# Shaping a minibinder against a Flavobacterium endo-arabinase

A lone tryptophan, the only aromatic residue in a patch of aliphatic, polar and charged side chains, marks this site on the target, an endo-arabinase from Flavobacterium. The binder is a helical miniprotein of 78 residues. Every structure and outcome here comes from computation, and none from a measured affinity.

Target sequence: MKLKLVLYLIPSLILLSCNSKTDDAQAIKSLLEKESSSWRLGDSKTHAACWHIQPYSKILISTVDGKTLDIPAENIIKPIANSSGGTSINTNYKMSIHDDNAWVSHDEVSIAKDGKKTFSHEIRLLEKINGDWKLVGQSIHAYK

Starting binder: NKKLEKAAKELLKEAKKSDMLKKLKKPIKKLLKEAKKIKGPDELAKARDQLLRDASKVEGVDKRMLFARIFSVFDAAQ

Each mutant is made from, and compared with, the best design so far, called the reference. Substitutions are always in the binder. The first reference is the starting design, which cannot be placed reliably on the target.

## Helix 4 and its surroundings

What happens when M20R, in a loop, is paired with K63Y in helix 4? Predicted binding is reduced. The loop gains a positive charge, while the helix trades one for an aromatic ring. Neither design has a dependable pose, so contacts cannot explain the drop.

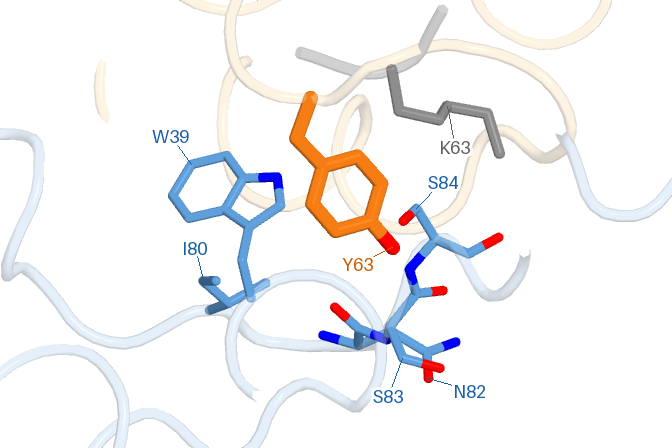
K63Y, with the old side chain in gray, the new one in orange, and target residues including W39, N82 and S84 in blue. In every panel, a dashed line is a polar contact in that particular model; the discussion ignores those that don't recur across predictions.

How does R48T in helix 3 fare alongside M65E and F67M in helix 4? The mutant is inferior by the score. Its placement remains uncertain, though replacing methionine with a carboxylate and removing an aromatic ring may leave helix 4 less nonpolar surface to bury.

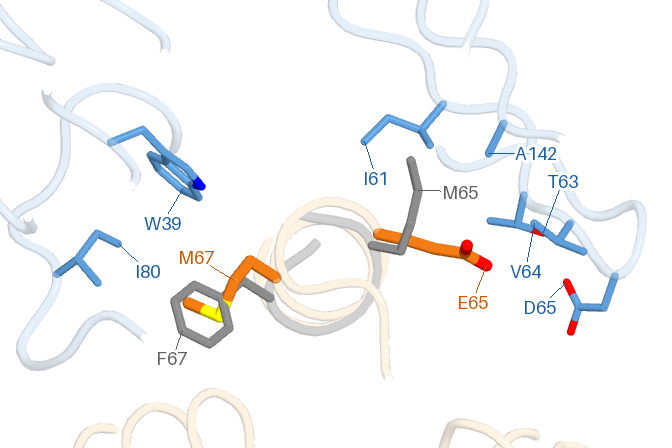
M65E and F67M, with target W39, I61, T63 and A142.

What follows from G60D, in the loop before helix 4, together with R64L in that helix? The pair reduces predicted binding. Aspartate restricts a backbone that glycine leaves flexible, and leucine cannot form the salt bridges open to arginine. Either could matter, but there is no trustworthy complex in which to check.

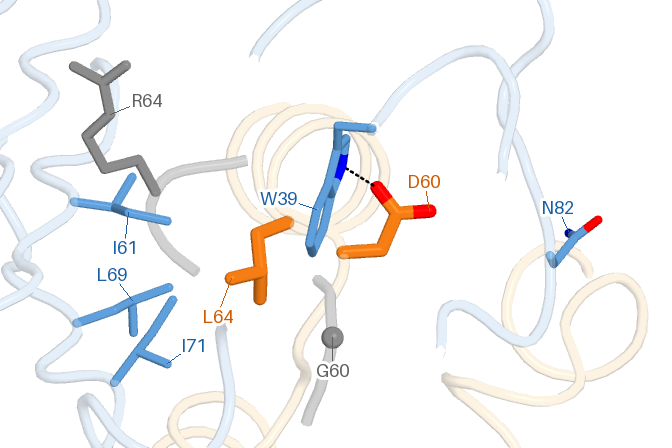
R64L and G60D with target W39, I61, L69 and I71, the old binder overlaid on the new pose.

Suppose helices 3 and 4 each receive a valine, through R48V and M65V. How does that compare? It is inferior by the score. Valine is short, branched and a poor helix former, which offers a possible reason, although the binder still has no settled position.

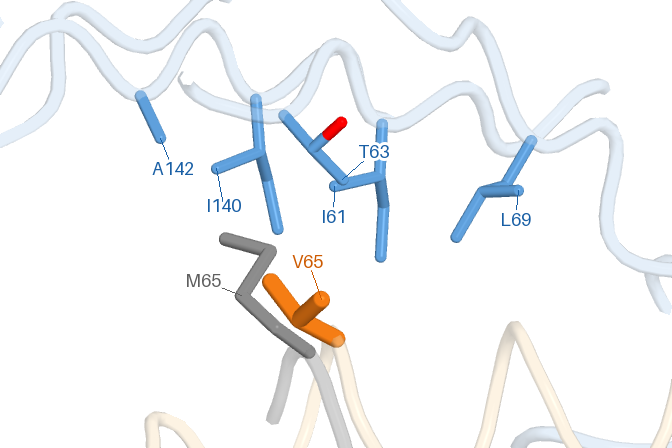
M65V, with target I61, T63, I140 and A142.

What do A68V in helix 4 and Q78I at the C-terminus do? Predicted binding is reduced. Both substitutions add hydrophobic surface, yet no clear docking arrangement emerges, and their separate effects are unknown.

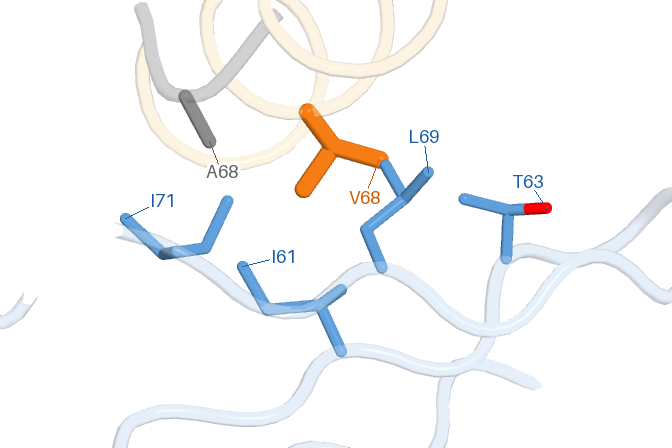
A68V, with target I61, T63, L69 and I71.

And if that alanine takes a longer side chain, A68M, with S56H in helix 3? This mutant is also inferior by the score. Two small residues become bulky, which might obstruct a close approach to the target, but the geometry is too uncertain to establish that.

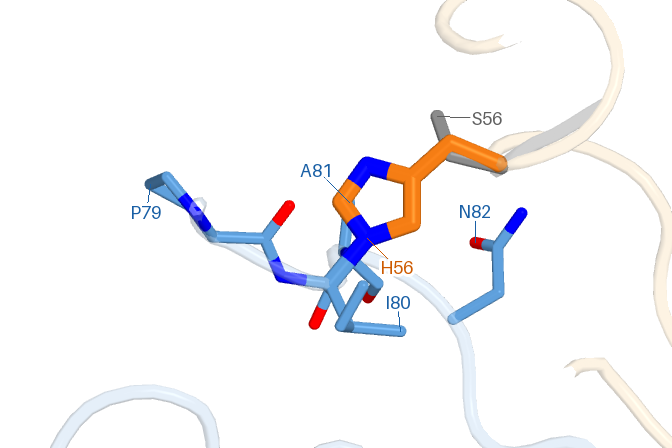
S56H with target P79, I80, A81 and N82, the old binder superimposed on the new pose.

How does the start of helix 4 respond to K63L and R64H, with G60Q in the preceding loop? Predicted binding is reduced. Two long, positively charged side chains and a flexible glycine disappear together. With the binding mode unresolved, no particular contact can be blamed.

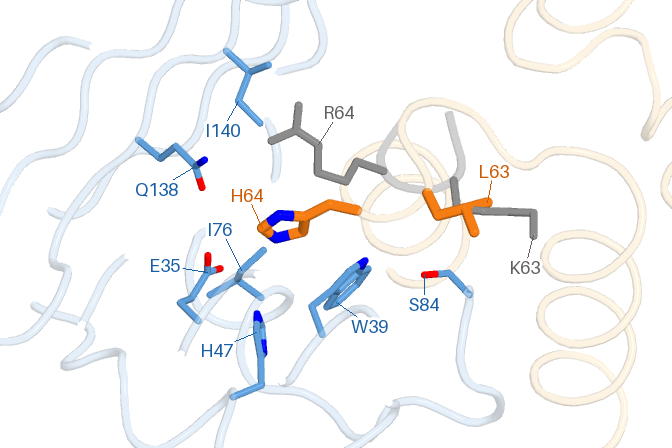
R64H and K63L, with target E35, W39, H47 and I140.

What comes of E14K in helix 1, D49M in helix 3 and M65G in helix 4? By the score, the combination is inferior. It removes two negative charges, adds a positive one and puts glycine where it may loosen a helix. No reliable pose is available to distinguish these effects.

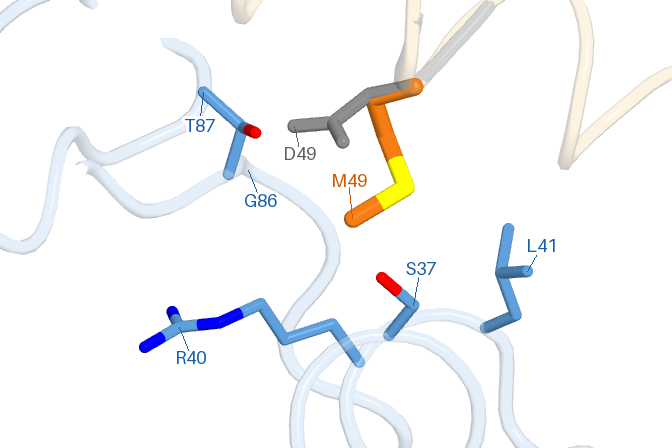
D49M with target S37, R40 and L41, the old binder overlaid on the new pose.

Where does the loop substitution E59N lead when joined by K63M and D75G in helix 4? Predicted binding is essentially unchanged. Three charged side chains become neutral without giving the binder a definite position. The starting design remains the reference.

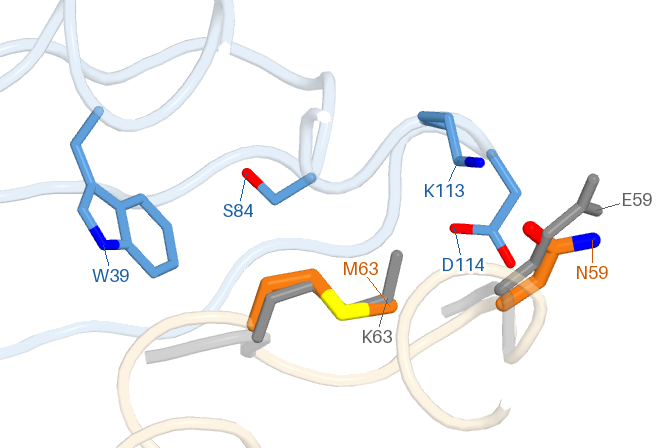
K63M and E59N, with target W39, S84, K113 and D114.

What is the effect of K57Q in helix 3 with K63Y and F67W in helix 4? Predicted binding is greatly improved, and all three substitutions pass into the new reference.

The binder now adopts a well-defined pose. Its Y63 lies against target W39 and S84, while its W67 meets target W39, I71, N75 and I76. Binder Q57 only grazes target N82, S83 and K113. Two broad rings plausibly suit this patch because they can bury the target's tryptophan and nearby isoleucines. K63Y also appears in the inferior mutant with M20R, so it does not guarantee a gain, and no substitution here can take sole credit.

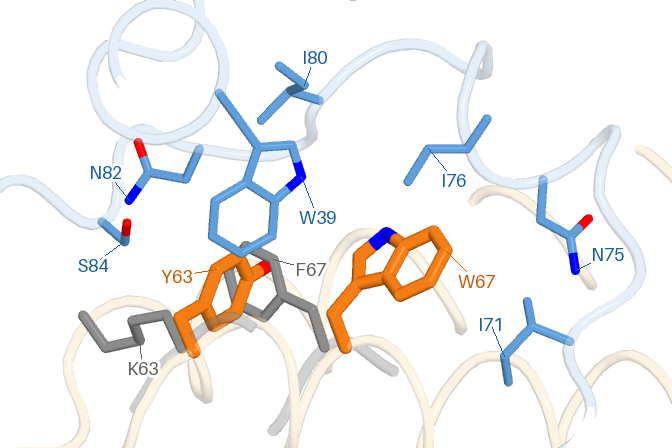
F67W and K63Y, with target W39, I71, N75, I76 and S84.

## The face toward the target's strands

How do L52H in helix 3 and A68P in helix 4 compare with this reference? The mutant is far inferior by the score. In the reference, binder L52 rests on target A81, and binder A68 fits against target I61 and I71. The mutant loses that defined pose. Proline probably distorts helix 4 right beside binder W67, and the more polar histidine may be a poorer partner for a methyl group.

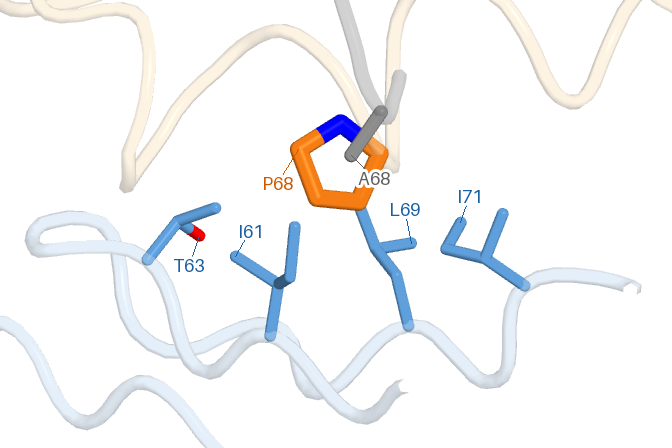
A68P with target I61, T63, L69 and I71, the mutant overlaid on the earlier design's pose.

What results from D62T, just before helix 4, and R69Q within it? Predicted binding is sharply reduced. Binder D62 contacts target S110 and sits near the like-charged target E108, whereas T62 hydrogen-bonds to target T118. Binder R69 lies against target L69, which the shorter Q69 scarcely reaches.

The unedited binder R64 also changes partners. It escapes the positive charge of target R40 and pairs with target E35, but loses its salt bridge to target E108 and its hydrogen bond to target S120. The lost interactions seem to outweigh both the new ones and the relief from repulsion.

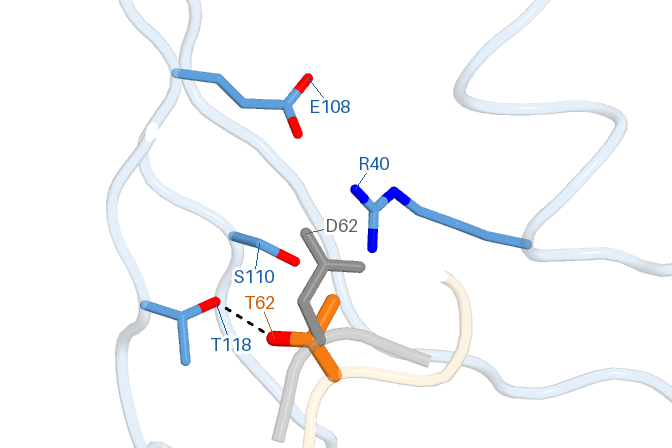
D62T, with target R40, E108, S110 and T118.

What about R53K in helix 3, combined with R64W and S72A in helix 4? By the score, this is far inferior. Binder R64 forms salt bridges with target E108 and E122, hydrogen-bonds to target S120 and leans on target W39 and I140. W64 keeps that packing and adds target I61, but cannot pair with the acids, a likely source of the loss.

Other contacts shift too. Binder K53 only brushes target N82, and position 72 swaps a faint contact with target L69 for one with target N75. Binder S56 and E59 lose packing, and new hydrogen bonds from binder D62 and Y63 apparently do not compensate.

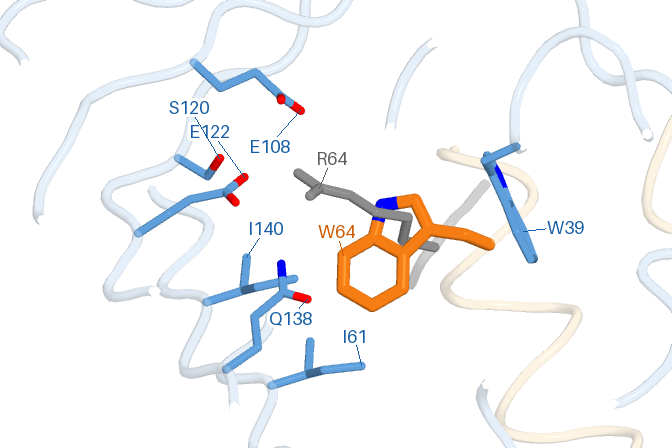
R64W, with target W39, E108, S120, E122 and I140.

## Helix 3 and the neighbouring loops

How does R53K fare with K22D in helix 2 and the loop substitution D62S? Predicted binding is greatly reduced. Binder position 22 has no lasting target contact in either form. Binder K53 retains target N82 but gives up target A81, and binder S62 just skims target T118 in place of the aspartate's contact with target S110.

As in the D62T mutant, binder R64 leaves target E108 and S120 for target E35, here adding hydrogen bonds to target H47 and Q138. The recurrence suggests that binder D62 helps orient R64, although neither mutant isolates that effect.

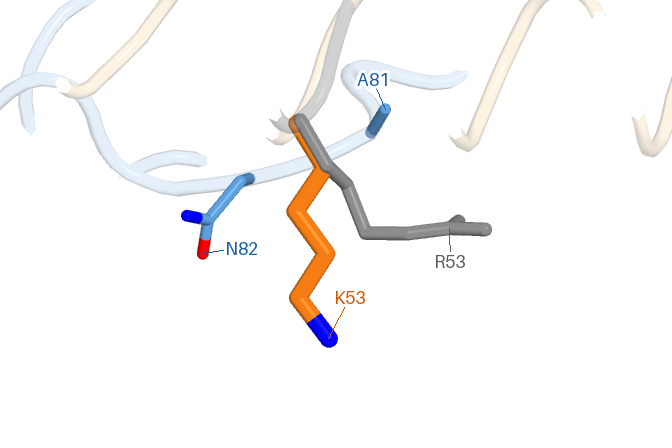
R53K, with target A81 and N82.

What happens with L21F in a loop and R48Y in helix 3? The result is far inferior by the score. Binder L21 has no persistent target contact, and binder R48 lies near the like-charged target K78. Removing that repulsion might be expected to help, yet the mutant can no longer be placed reliably. The contacts do not explain this result.

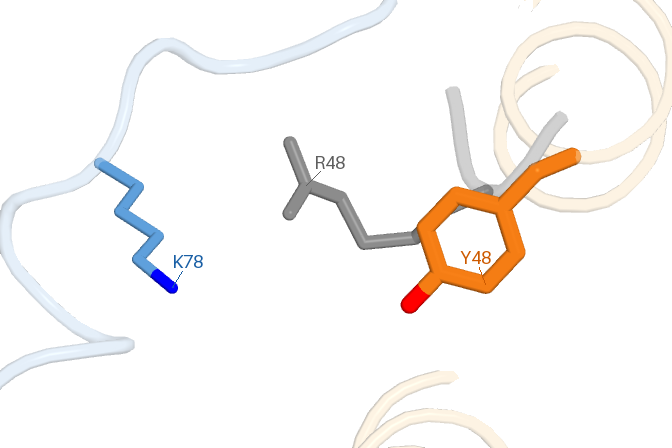
R48Y with target K78, the mutant superimposed on the earlier design's pose.

And when R53K is paired with the loop substitution G40D? Predicted binding is improved, and the mutant becomes the reference, carrying both substitutions. Binder R53 touches target A81 and N82, while K53 touches only N82. Neither G40 nor D40 of the binder steadily engages the target, so no new contact accounts for the gain. Aspartate might stabilize the start of helix 3, but that is conjecture. The result does suggest that the other mutants containing R53K suffer mainly from their accompanying substitutions.

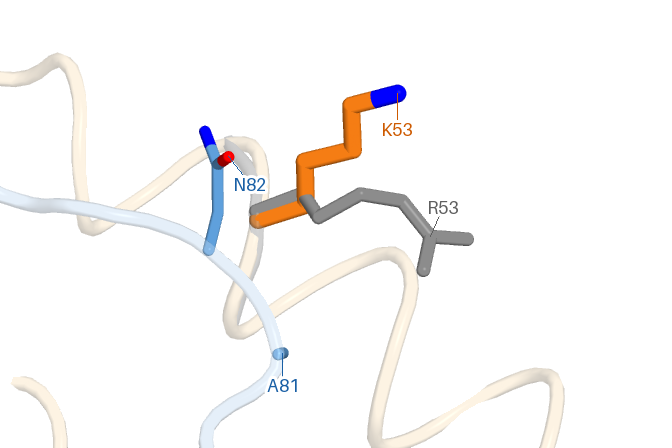
R53K, shown beside target A81 and N82.

What do Q57L in helix 3 and A68V and D75L in helix 4 produce together? Predicted binding is greatly reduced, so the reference stands. There, binder Q57 hydrogen-bonds to target K113, binder D75 hydrogen-bonds to target N75, and binder A68 nestles against target I61 and I71. The mutant has no dependable pose. Leucine side chains can make neither hydrogen bond, and valine may crowd the two isoleucines.

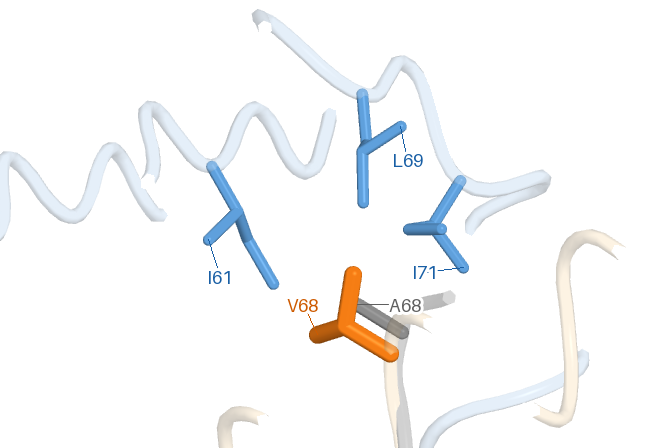
A68V, with target I61, L69 and I71.

## The whole interface

The best design carries G40D, R53K, K57Q, K63Y and F67W. It is far superior to the start by the score, and its interface is predicted with confidence.

Final binder: NKKLEKAAKELLKEAKKSDMLKKLKKPIKKLLKEAKKIKDPDELAKARDQLLKDASQVEGVDYRMLWARIFSVFDAAQ

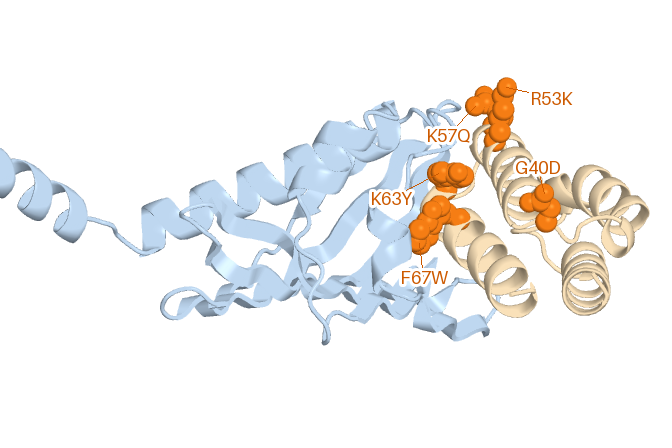
The whole final complex, with the target in pale blue, the binder in pale orange and the side chains that differ from the start as orange spheres.

The predictions favor an interface built on binder helix 4, with aromatic Y63 and W67 together against target W39. They favor arginine at binder position 64, long enough to pack against the same tryptophan while pairing with target E108 and E122, and aspartate at position 62, which may hold it there. Binder M65 supplies a flexible nonpolar chain against target I61, T63 and A142, and position 68 appears to need a small, helix-compatible residue such as alanine.

Around this core, the favored design sets binder L52 on target A81 and binder K53 on target N82. Polar side chains complete the rim: binder S18, S56, Q57 and D75 hydrogen-bond to target D65, N82, K113 and N75 respectively, and binder E14 forms a salt bridge with target K67.

Because the substitutions come in groups, these preferences are inferences. Within that limit, the predictions argue against proline or bulk at binder position 68, uncharged residues at 64, and hydrophobic replacements for the hydrogen-bonding rim. They also discourage replacing a residue merely because it lies near a like charge, as binder R48, D62 and R64 all do in the best design.